# A nanobody against the helical face of VapC1

The starting design is a nanobody (VHH) that lays its three CDR loops and part of its framework across a largely helical face of ribonuclease VapC1 from Mycobacterium tuberculosis. All structures and changes in binding described here are computed, and none has been checked by experiment.

Target sequence: MDECVVDAAAVVDALAGKGASAIVLRGLLKESISNAPHLLDAEVGHALRRAVLSDEISEEQARAALDALPYLIDNRYPHSPRLIEYTWQLRHNVTFYDALYVALATALDVPLLTGDSRLAAAPGLPCEIKLVR

Starting nanobody: QVQLQESGGGLVQPGGSLRLSCAASGDTFSKNIMGWYRQAPGHQRELVAVKFRGPRTIYTESVKGRFTISRDNARKMVYLQMNSLKPEDTAVYYCNALILSASRLRVEEYDYWGQGTQVTVSS

Computed backbone of the complex, before any changes:
Amino acid sequence: MDECVVDAAAVVDALAGKGASAIVLRGLLKESISNAPHLLDAEVGHALRRAVLSDEISEEQARAALDALPYLIDNRYPHSPRLIEYTWQLRHNVTFYDALYVALATALDVPLLTGDSRLAAAPGLPCEIKLVR
Amino acid sequence: QVQLQESGGGLVQPGGSLRLSCAASGDTFSKNIMGWYRQAPGHQRELVAVKFRGPRTIYTESVKGRFTISRDNARKMVYLQMNSLKPEDTAVYYCNALILSASRLRVEEYDYWGQGTQVTVSS
Repeated sequence: MDECVVDAAAVVDALAGKGASAIVLRGLLKESISNAPHLLDAEVGHALRRAVLSDEISEEQARAALDALPYLIDNRYPHSPRLIEYTWQLRHNVTFYDALYVALATALDVPLLTGDSRLAAAPGLPCEIKLVR
Repeated sequence: QVQLQESGGGLVQPGGSLRLSCAASGDTFSKNIMGWYRQAPGHQRELVAVKFRGPRTIYTESVKGRFTISRDNARKMVYLQMNSLKPEDTAVYYCNALILSASRLRVEEYDYWGQGTQVTVSS
């Protein structure tokens, strides 16, 4: 896998996770060109906030993850009218937030790297899904 | 620079079929995201079908099962097979080529459009 789109759950796991999936995700991201819509940064920040408030991670871990985030993901894409058009066409398959990552992966012709098994099982998606749990 | 020329539009009765063709110029055809869009009077241009660089396609809901987009990279052609045509399909149909260019500094999108071909569906 030379290039991928990555979703927020996979990025949070790579940045702050402790299990085998985190090790795999860090390795995959190190060896590939990673892409995401700008939405990624807000979603990662939200997930880290939730994890701190629920005592799943420390404030220090969340700060370290936020500091690393700009360097983990190589390319960020604006939510251009064209990307939104592609995303909208997927509204019957997945949520709009998920569709944004799927549409980007489809447009770039690269797999979507995710930890979400529900997304990986969704029918009718126009991109390849690579599930890492 | 990409130039696009559509053909195959015309007048057809409801239930009929048409095949639109788009001839593309340029050396990057296989890397282009090719699409068909349409615009009816008083409406915004809307996506009809997109053929991505790989095998993937997207269709607007109202044409699924009736329209098929295809491409021939060797001939630099994109086609739209339109079956079971309805009066609501009446519009000018535009061929589109989208080129995505990514660098360390920015991501750029380059759009190219044809002049359009009229499709009219009426009894």

Residues are numbered sequentially along each chain, not by an antibody scheme. Target Y86 sits at the centre of the site, surrounded by binder L47, V50, F52, I58 and L98. Nearby, target R82 forms a salt bridge with binder D111 and hydrogen bonds with binder Y37 and N96. CDR2 extends to the target's T106 to D109 stretch and P126, while CDR3 reaches target Y77 and S80.

Each round starts from the best design so far and is judged against it.

## The central helices and the neighbouring strand

Round 1 makes two CDR2 replacements, R53F and I58V, which are predicted to weaken binding greatly. Originally, binder R53 hydrogen-bonds to the backbone of target A107 and leans on L108, while binder I58 covers target Y86 and Q89. The variant cannot be placed reliably on the target, so contacts cannot show which replacement matters. Neither is kept.

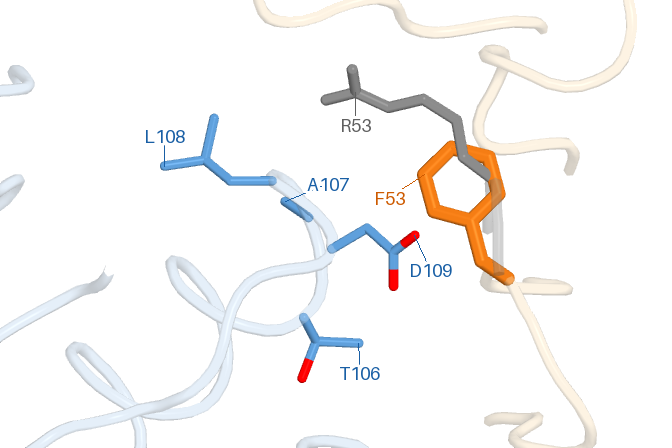
R53F beside target T106, A107, L108 and D109, with the old side chain in gray, the new one in orange and target residues in blue. Here and below, any dashes link polar atoms that lie close in one sampled model; the discussion ignores those that don't recur across predictions.

Round 2 introduces L98F in CDR3, and computed binding goes up sharply. Like the leucine, the phenylalanine lies against target R82 and Y86. Its broad, flat ring probably suits these partners better, since both a guanidinium group and a tyrosine ring interact well with aromatic surfaces. Binder I33 now reaches target Y86, and binder L100 meets target Y77 and L108, although binder G54 and N96 lose their hydrogen bonds to the target. L98F is carried forward.

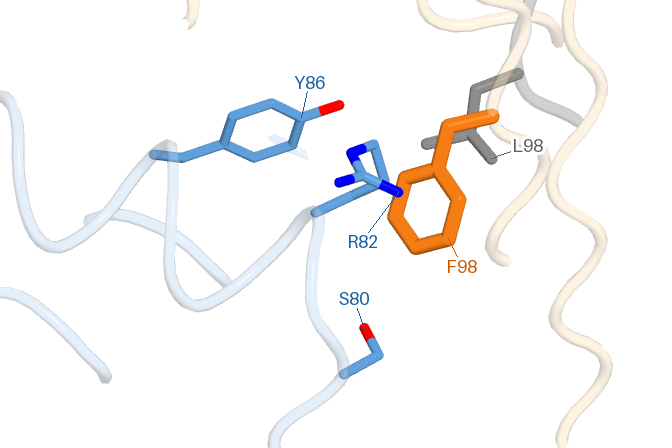
L98F with target S80, R82 and Y86.

In round 3, L105G, farther along CDR3, is expected to enhance affinity. The leucine only grazes N75 on a target strand, whereas the glycine hydrogen-bonds to it through its backbone. Removing a side chain that contributes little may let the loop settle against the strand. G105 joins F98 in the best design so far.

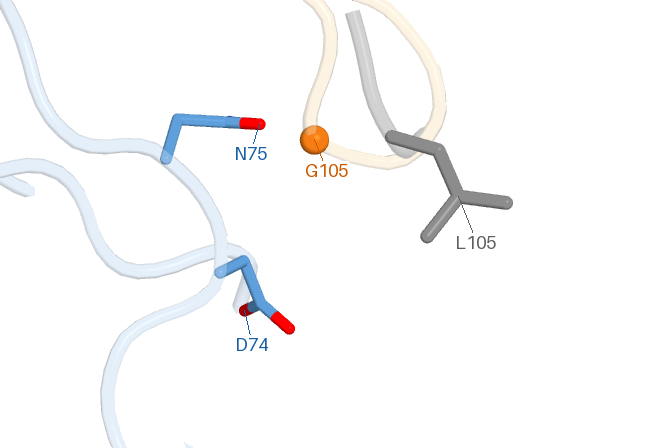
L105G next to target D74 and N75.

## CDR2 and the surroundings of target Y86 and R82

Round 4 tries F52I in CDR2, and the variant is predicted to bind worse. The phenylalanine spans target Y86, T106 and A107, but isoleucine reaches only T106. Binder Y37 and R53 also lose hydrogen bonds to target E85 and A107, though binder R56 gains a salt bridge to target D109. A short, branched side chain seems unable to bridge the two helices as the ring does, and F52 stays.

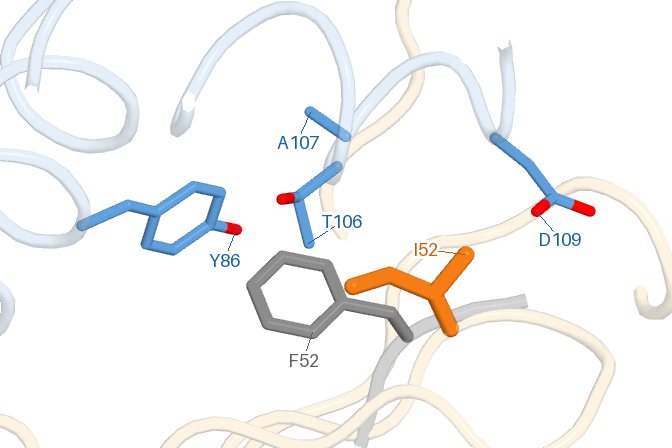
F52I among target Y86, T106, A107 and D109.

Round 5 pairs I58S with Y59F, a change in CDR2 that is expected to hurt. Serine gives up most of the isoleucine's contact with target Q89, while binder position 59 only brushes Q89 with either ring. Binder L47 also leaves target Y86, and a new salt bridge from binder R104 to target D74 does not rescue the design. Lost nonpolar surface at position 58 is a plausible cause, but it is not tested alone. Both replacements are dropped.

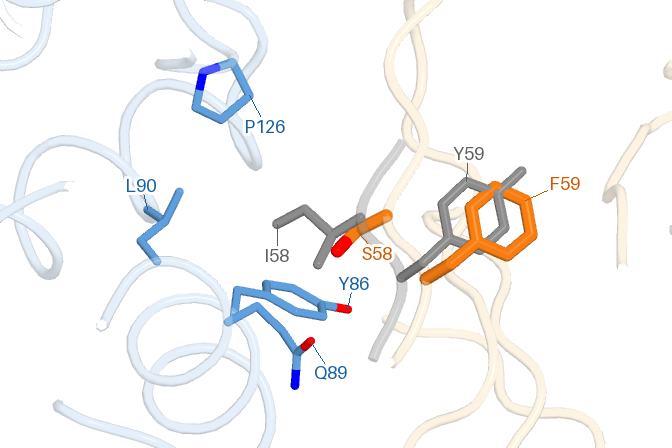
I58S and Y59F with target Y86, Q89, L90 and P126.

With V50H in CDR2 and D111V in CDR3, round 6 sends computed binding steeply down. Histidine still rests on target Y86, as the valine does. At binder position 111, however, the salt bridge to target R82 disappears and little contact remains, and framework residue W113 loses R82 as well. Removing the arginine's charged partner is the likelier cause, though the more polar histidine may contribute. The pair is discarded.

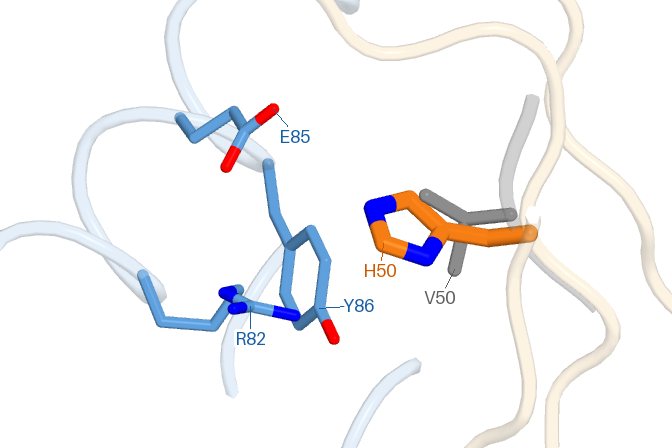
V50H near target R82, E85 and Y86.

Round 7 places V107W in CDR3 and is expected to reduce affinity. Valine sits on target Y77, whereas tryptophan lies against target S80 and P81. The hydrogen bonds from binder G105 to target N75 and from binder E109 to target S80 both vanish. The large ring apparently finds room at the expense of the loop's existing fit, so V107 is retained.

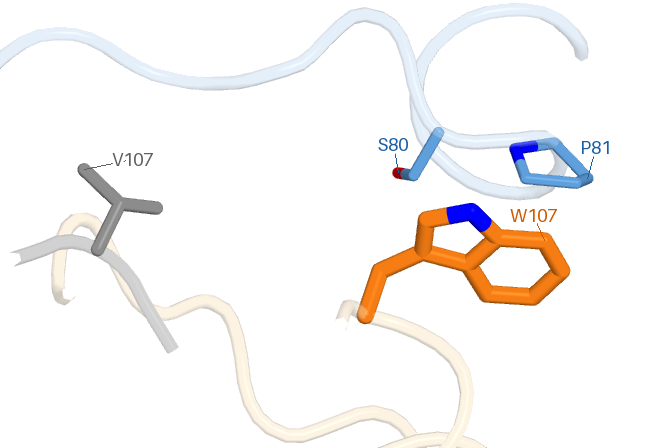
V107W with target S80 and P81, the old binder laid onto the new pose.

Round 8 combines V50I and D111T, and the design is predicted to bind much worse. Isoleucine preserves the contact with target Y86, but threonine scarcely reaches target R82 and cannot form a salt bridge. In the framework, Y37 loses target E85 and L47 loses target Y86. As in round 6, the missing charge is a likely cause, although extra bulk at binder position 50 could also disturb its neighbours. Neither replacement is adopted.

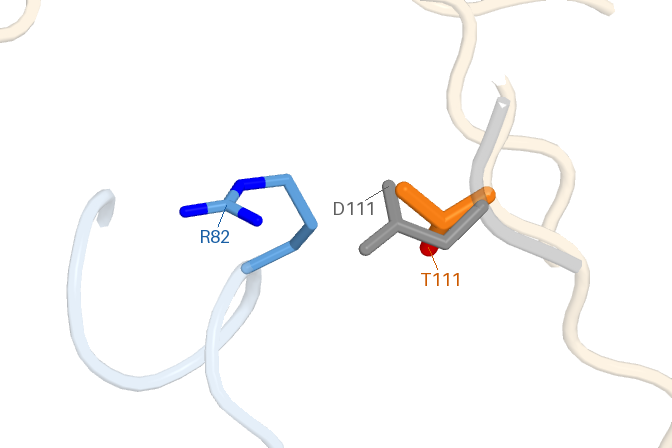
D111T beside target R82.

## The rims near target N75 and D109

In round 9, Y59L in CDR2 and R104K in CDR3 leave computed binding about the same. Before and after, these positions make only glancing contact with target Q89 and N75, respectively. Such peripheral side chains probably have little to gain or lose from these exchanges. The best design so far is unchanged.

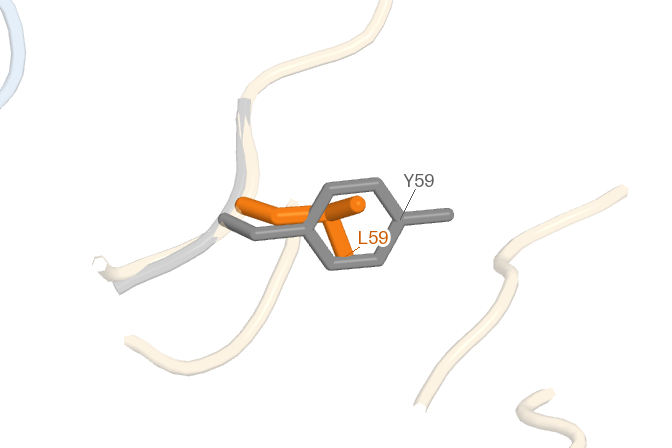
Y59L, with no target residue close enough to be drawn.

Round 10 brings G54D in CDR2 together with G105H in CDR3 and is predicted to weaken binding. Histidine keeps the backbone hydrogen bond to target N75, and it also touches target D74 and bonds to its backbone. Neighbouring CDR3 residues gain polar contacts too. The aspartate finds no stable partner, however, and binder I33 and Y37 lose interactions with target Y86 and E85. An acid near target D109 may be repelled, or either glycine may allow a useful loop shape. The pair cannot separate these explanations, and both glycines stay.

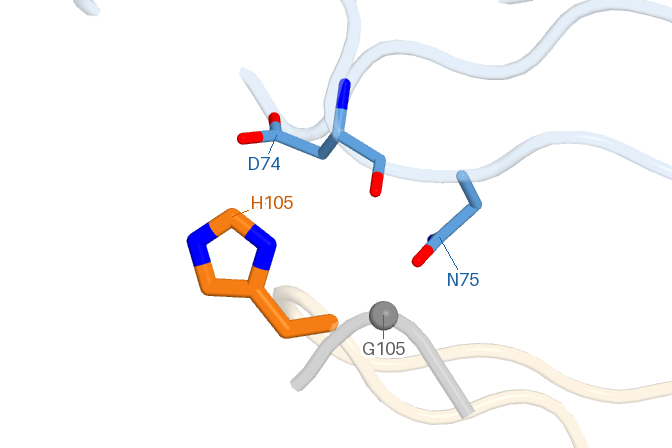
G105H alongside target D74 and N75.

Round 11 tests R53Y alone, with no clear change in expected affinity. The arginine's hydrogen bond to the backbone of target A107 and its contact with L108 give way to a tyrosine resting on target D109. That hydrogen bond therefore seems dispensable, and an aromatic ring at this position is not enough to explain round 1. R53 remains.

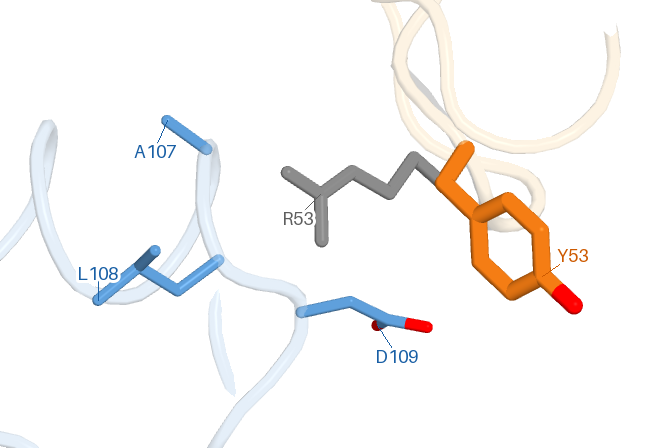
R53Y with target A107, L108 and D109.

Round 12 joins F52I to R53L, and computed binding falls a long way. In the best design so far, these adjacent CDR2 residues together engage target Y86 and T106 through L108. No dependable bound arrangement emerges for the variant, so its contacts are unknown. The loss exceeds that of F52I alone, which suggests that position 53 may matter more once the neighbouring ring is gone. The pair is set aside.

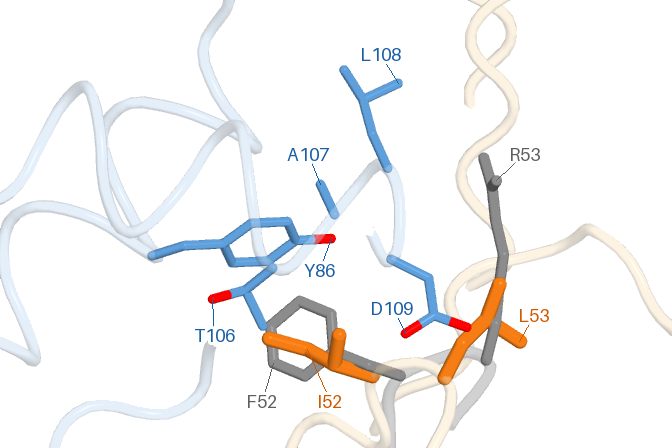
R53L and F52I with target Y86, T106, A107, L108 and D109, the variant laid onto the earlier design's pose.

## The nonpolar surfaces around target L83 and L90

Round 13 makes I58M in CDR2 and L100F in CDR3, which together are predicted to strengthen binding. Isoleucine at this stage touches only target Q89, while the longer, flexible methionine reaches Y86, Q89 and L90. Phenylalanine keeps the leucine's contacts with target Y77 and L108 and extends to P78, L83 and L104. Better coverage of these largely nonpolar surfaces appears to outweigh the hydrogen bonds lost by binder R53 and E109. Neither replacement can be credited alone, and both are carried forward.

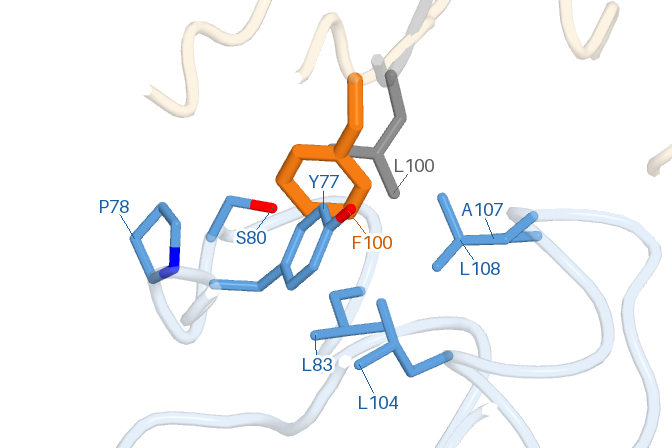
L100F among target Y77, P78, S80, L83, L104, A107 and L108.

In round 14, the CDR3 replacements F100A and S101G are expected to reduce affinity. Of the patch covered by the phenylalanine, alanine retains only target Y77. Glycine adds a backbone hydrogen bond to that tyrosine, where serine has no lasting contact. The nanobody also shifts, and binder I33 and V50 come away from target Y86. The result fits a role for F100 as an anchor, though added loop flexibility may play a part. F100 and S101 are kept.

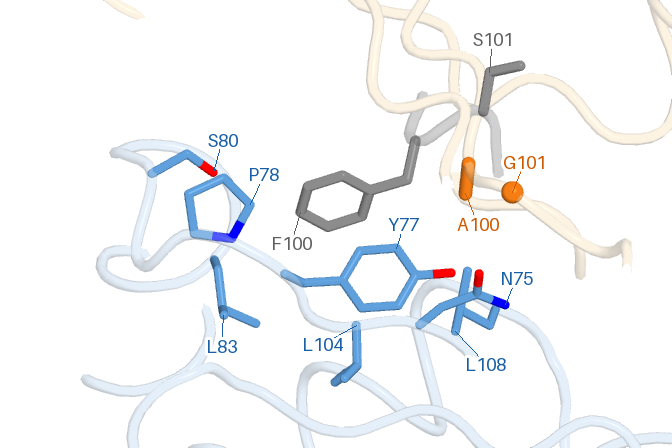
F100A and S101G with target N75, Y77, P78, S80, L83, L104 and L108.

## The CDR1 side

Round 15 makes K31R, and the variant is predicted to bind about as well as before. Neither side chain holds a steady contact with the target, and the positive charge is conserved, so the interface probably feels little difference. The replacement is not taken up.

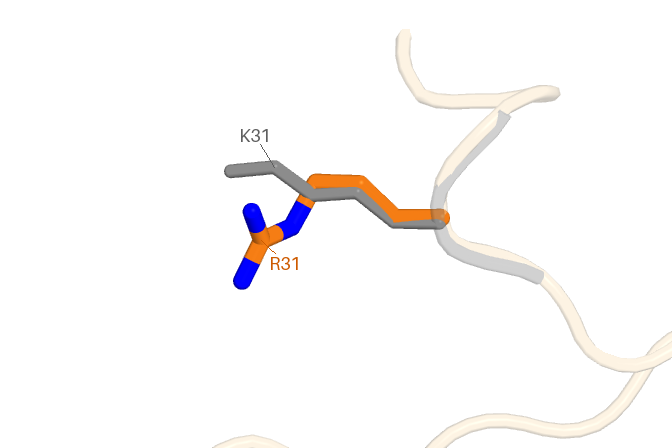
K31R, with no target residue near enough to be shown.

I33V, in round 16, likewise leaves computed binding essentially level. Valine is one carbon smaller but still touches target Y86 and A107. Either branched nonpolar side chain seems sufficient here, and the best design so far keeps I33.

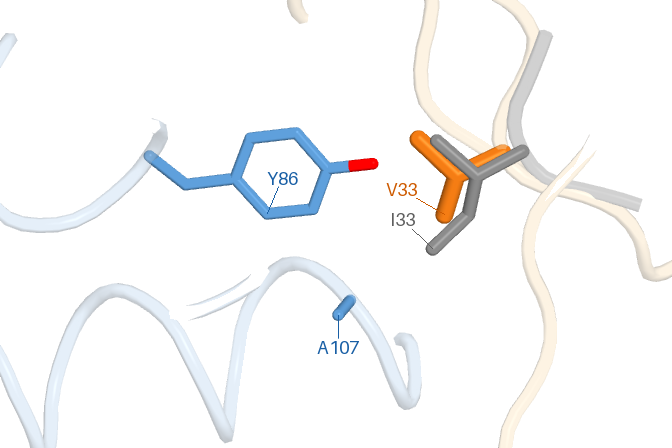
I33V beside target Y86 and A107.

## Polar contacts at target R82 and P126

Round 17 introduces D111Y in CDR3, which is expected to hurt badly. Aspartate lies against target R82 and pairs with its charge, whereas tyrosine makes no persistent target contact. Binder F100 also slips from target P78 and L83. This single replacement isolates position 111 and supports the inference from rounds 6 and 8 that the salt bridge is important. D111 stays.

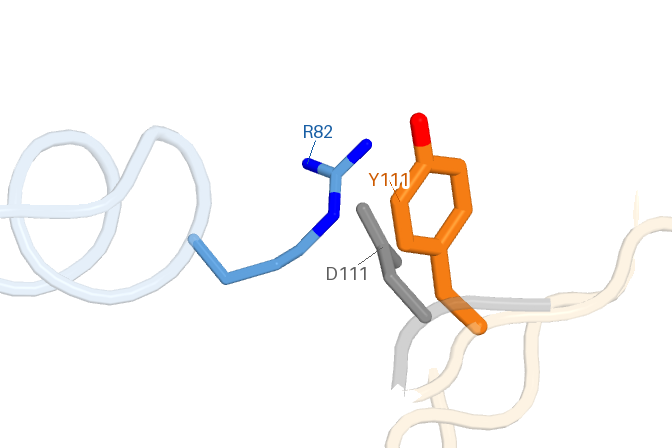
D111Y with target R82.

Round 18 combines R53L and R56T in CDR2, and predicted affinity hardly moves. Leucine loses the contact with target L108 and only skims A107 and D109. Threonine preserves both the packing against target P126 and the hydrogen bond to its backbone, and it also touches target T106. With binder F52 present, neither arginine appears essential. The pair is not carried forward.

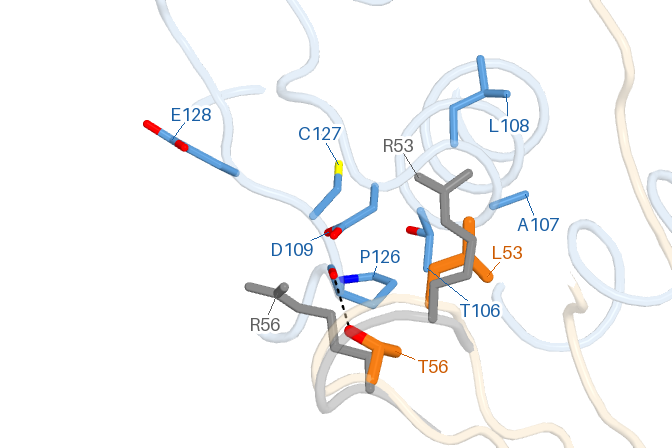
R56T and R53L with target T106, A107, L108, D109, P126, C127 and E128.

## The interface as a whole

The best design overall comes from round 13 and carries I58M, L98F, L100F and L105G. It is predicted to bind far better than the starting nanobody, and its interface is modelled with confidence.

Final nanobody: QVQLQESGGGLVQPGGSLRLSCAASGDTFSKNIMGWYRQAPGHQRELVAVKFRGPRTMYTESVKGRFTISRDNARKMVYLQMNSLKPEDTAVYYCNAFIFSASRGRVEEYDYWGQGTQVTVSS

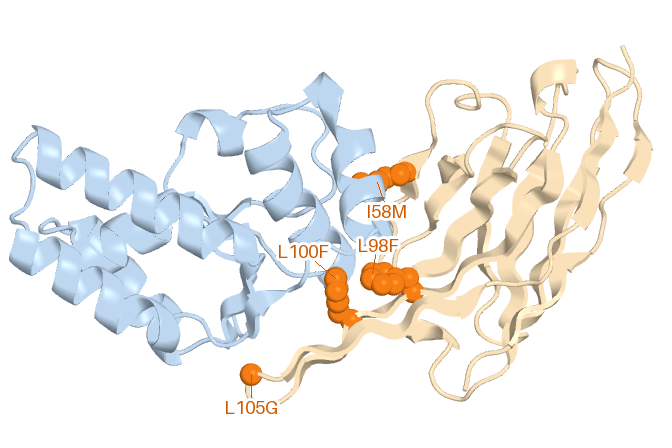
The whole final complex, with the target in pale blue, the binder in pale orange and the side chains that differ from the start as orange spheres.

The predictions favor a binder that gives target R82 an acidic partner and covers the surrounding helices with aromatic rings. Binder D111 supplies the charge, and every variant lacking it is expected to bind much worse. Binder F98 lies against target R82 and Y86, and binder F52 links target Y86 to T106 and A107. Binder F100, on the patch around target L83, and a long nonpolar M58, reaching target L90, are favored as a pair.

Along the target strand bearing N75 and Y77, the predictions favor compact binder residues, with glycine at 105 and valine at 107. Binder positions 31, 33, 53, 56, 59 and 104 each accept at least one replacement with little computed effect.

The binder changes to avoid are removing the charge at 111, trading the ring at 52 for a branched side chain and putting tryptophan at 107. On the less direct evidence of paired replacements, shrinking 58 or 100 is also disfavored. Extra polar contacts at the rim are not predicted to compensate for a looser fit around target E85 and Y86.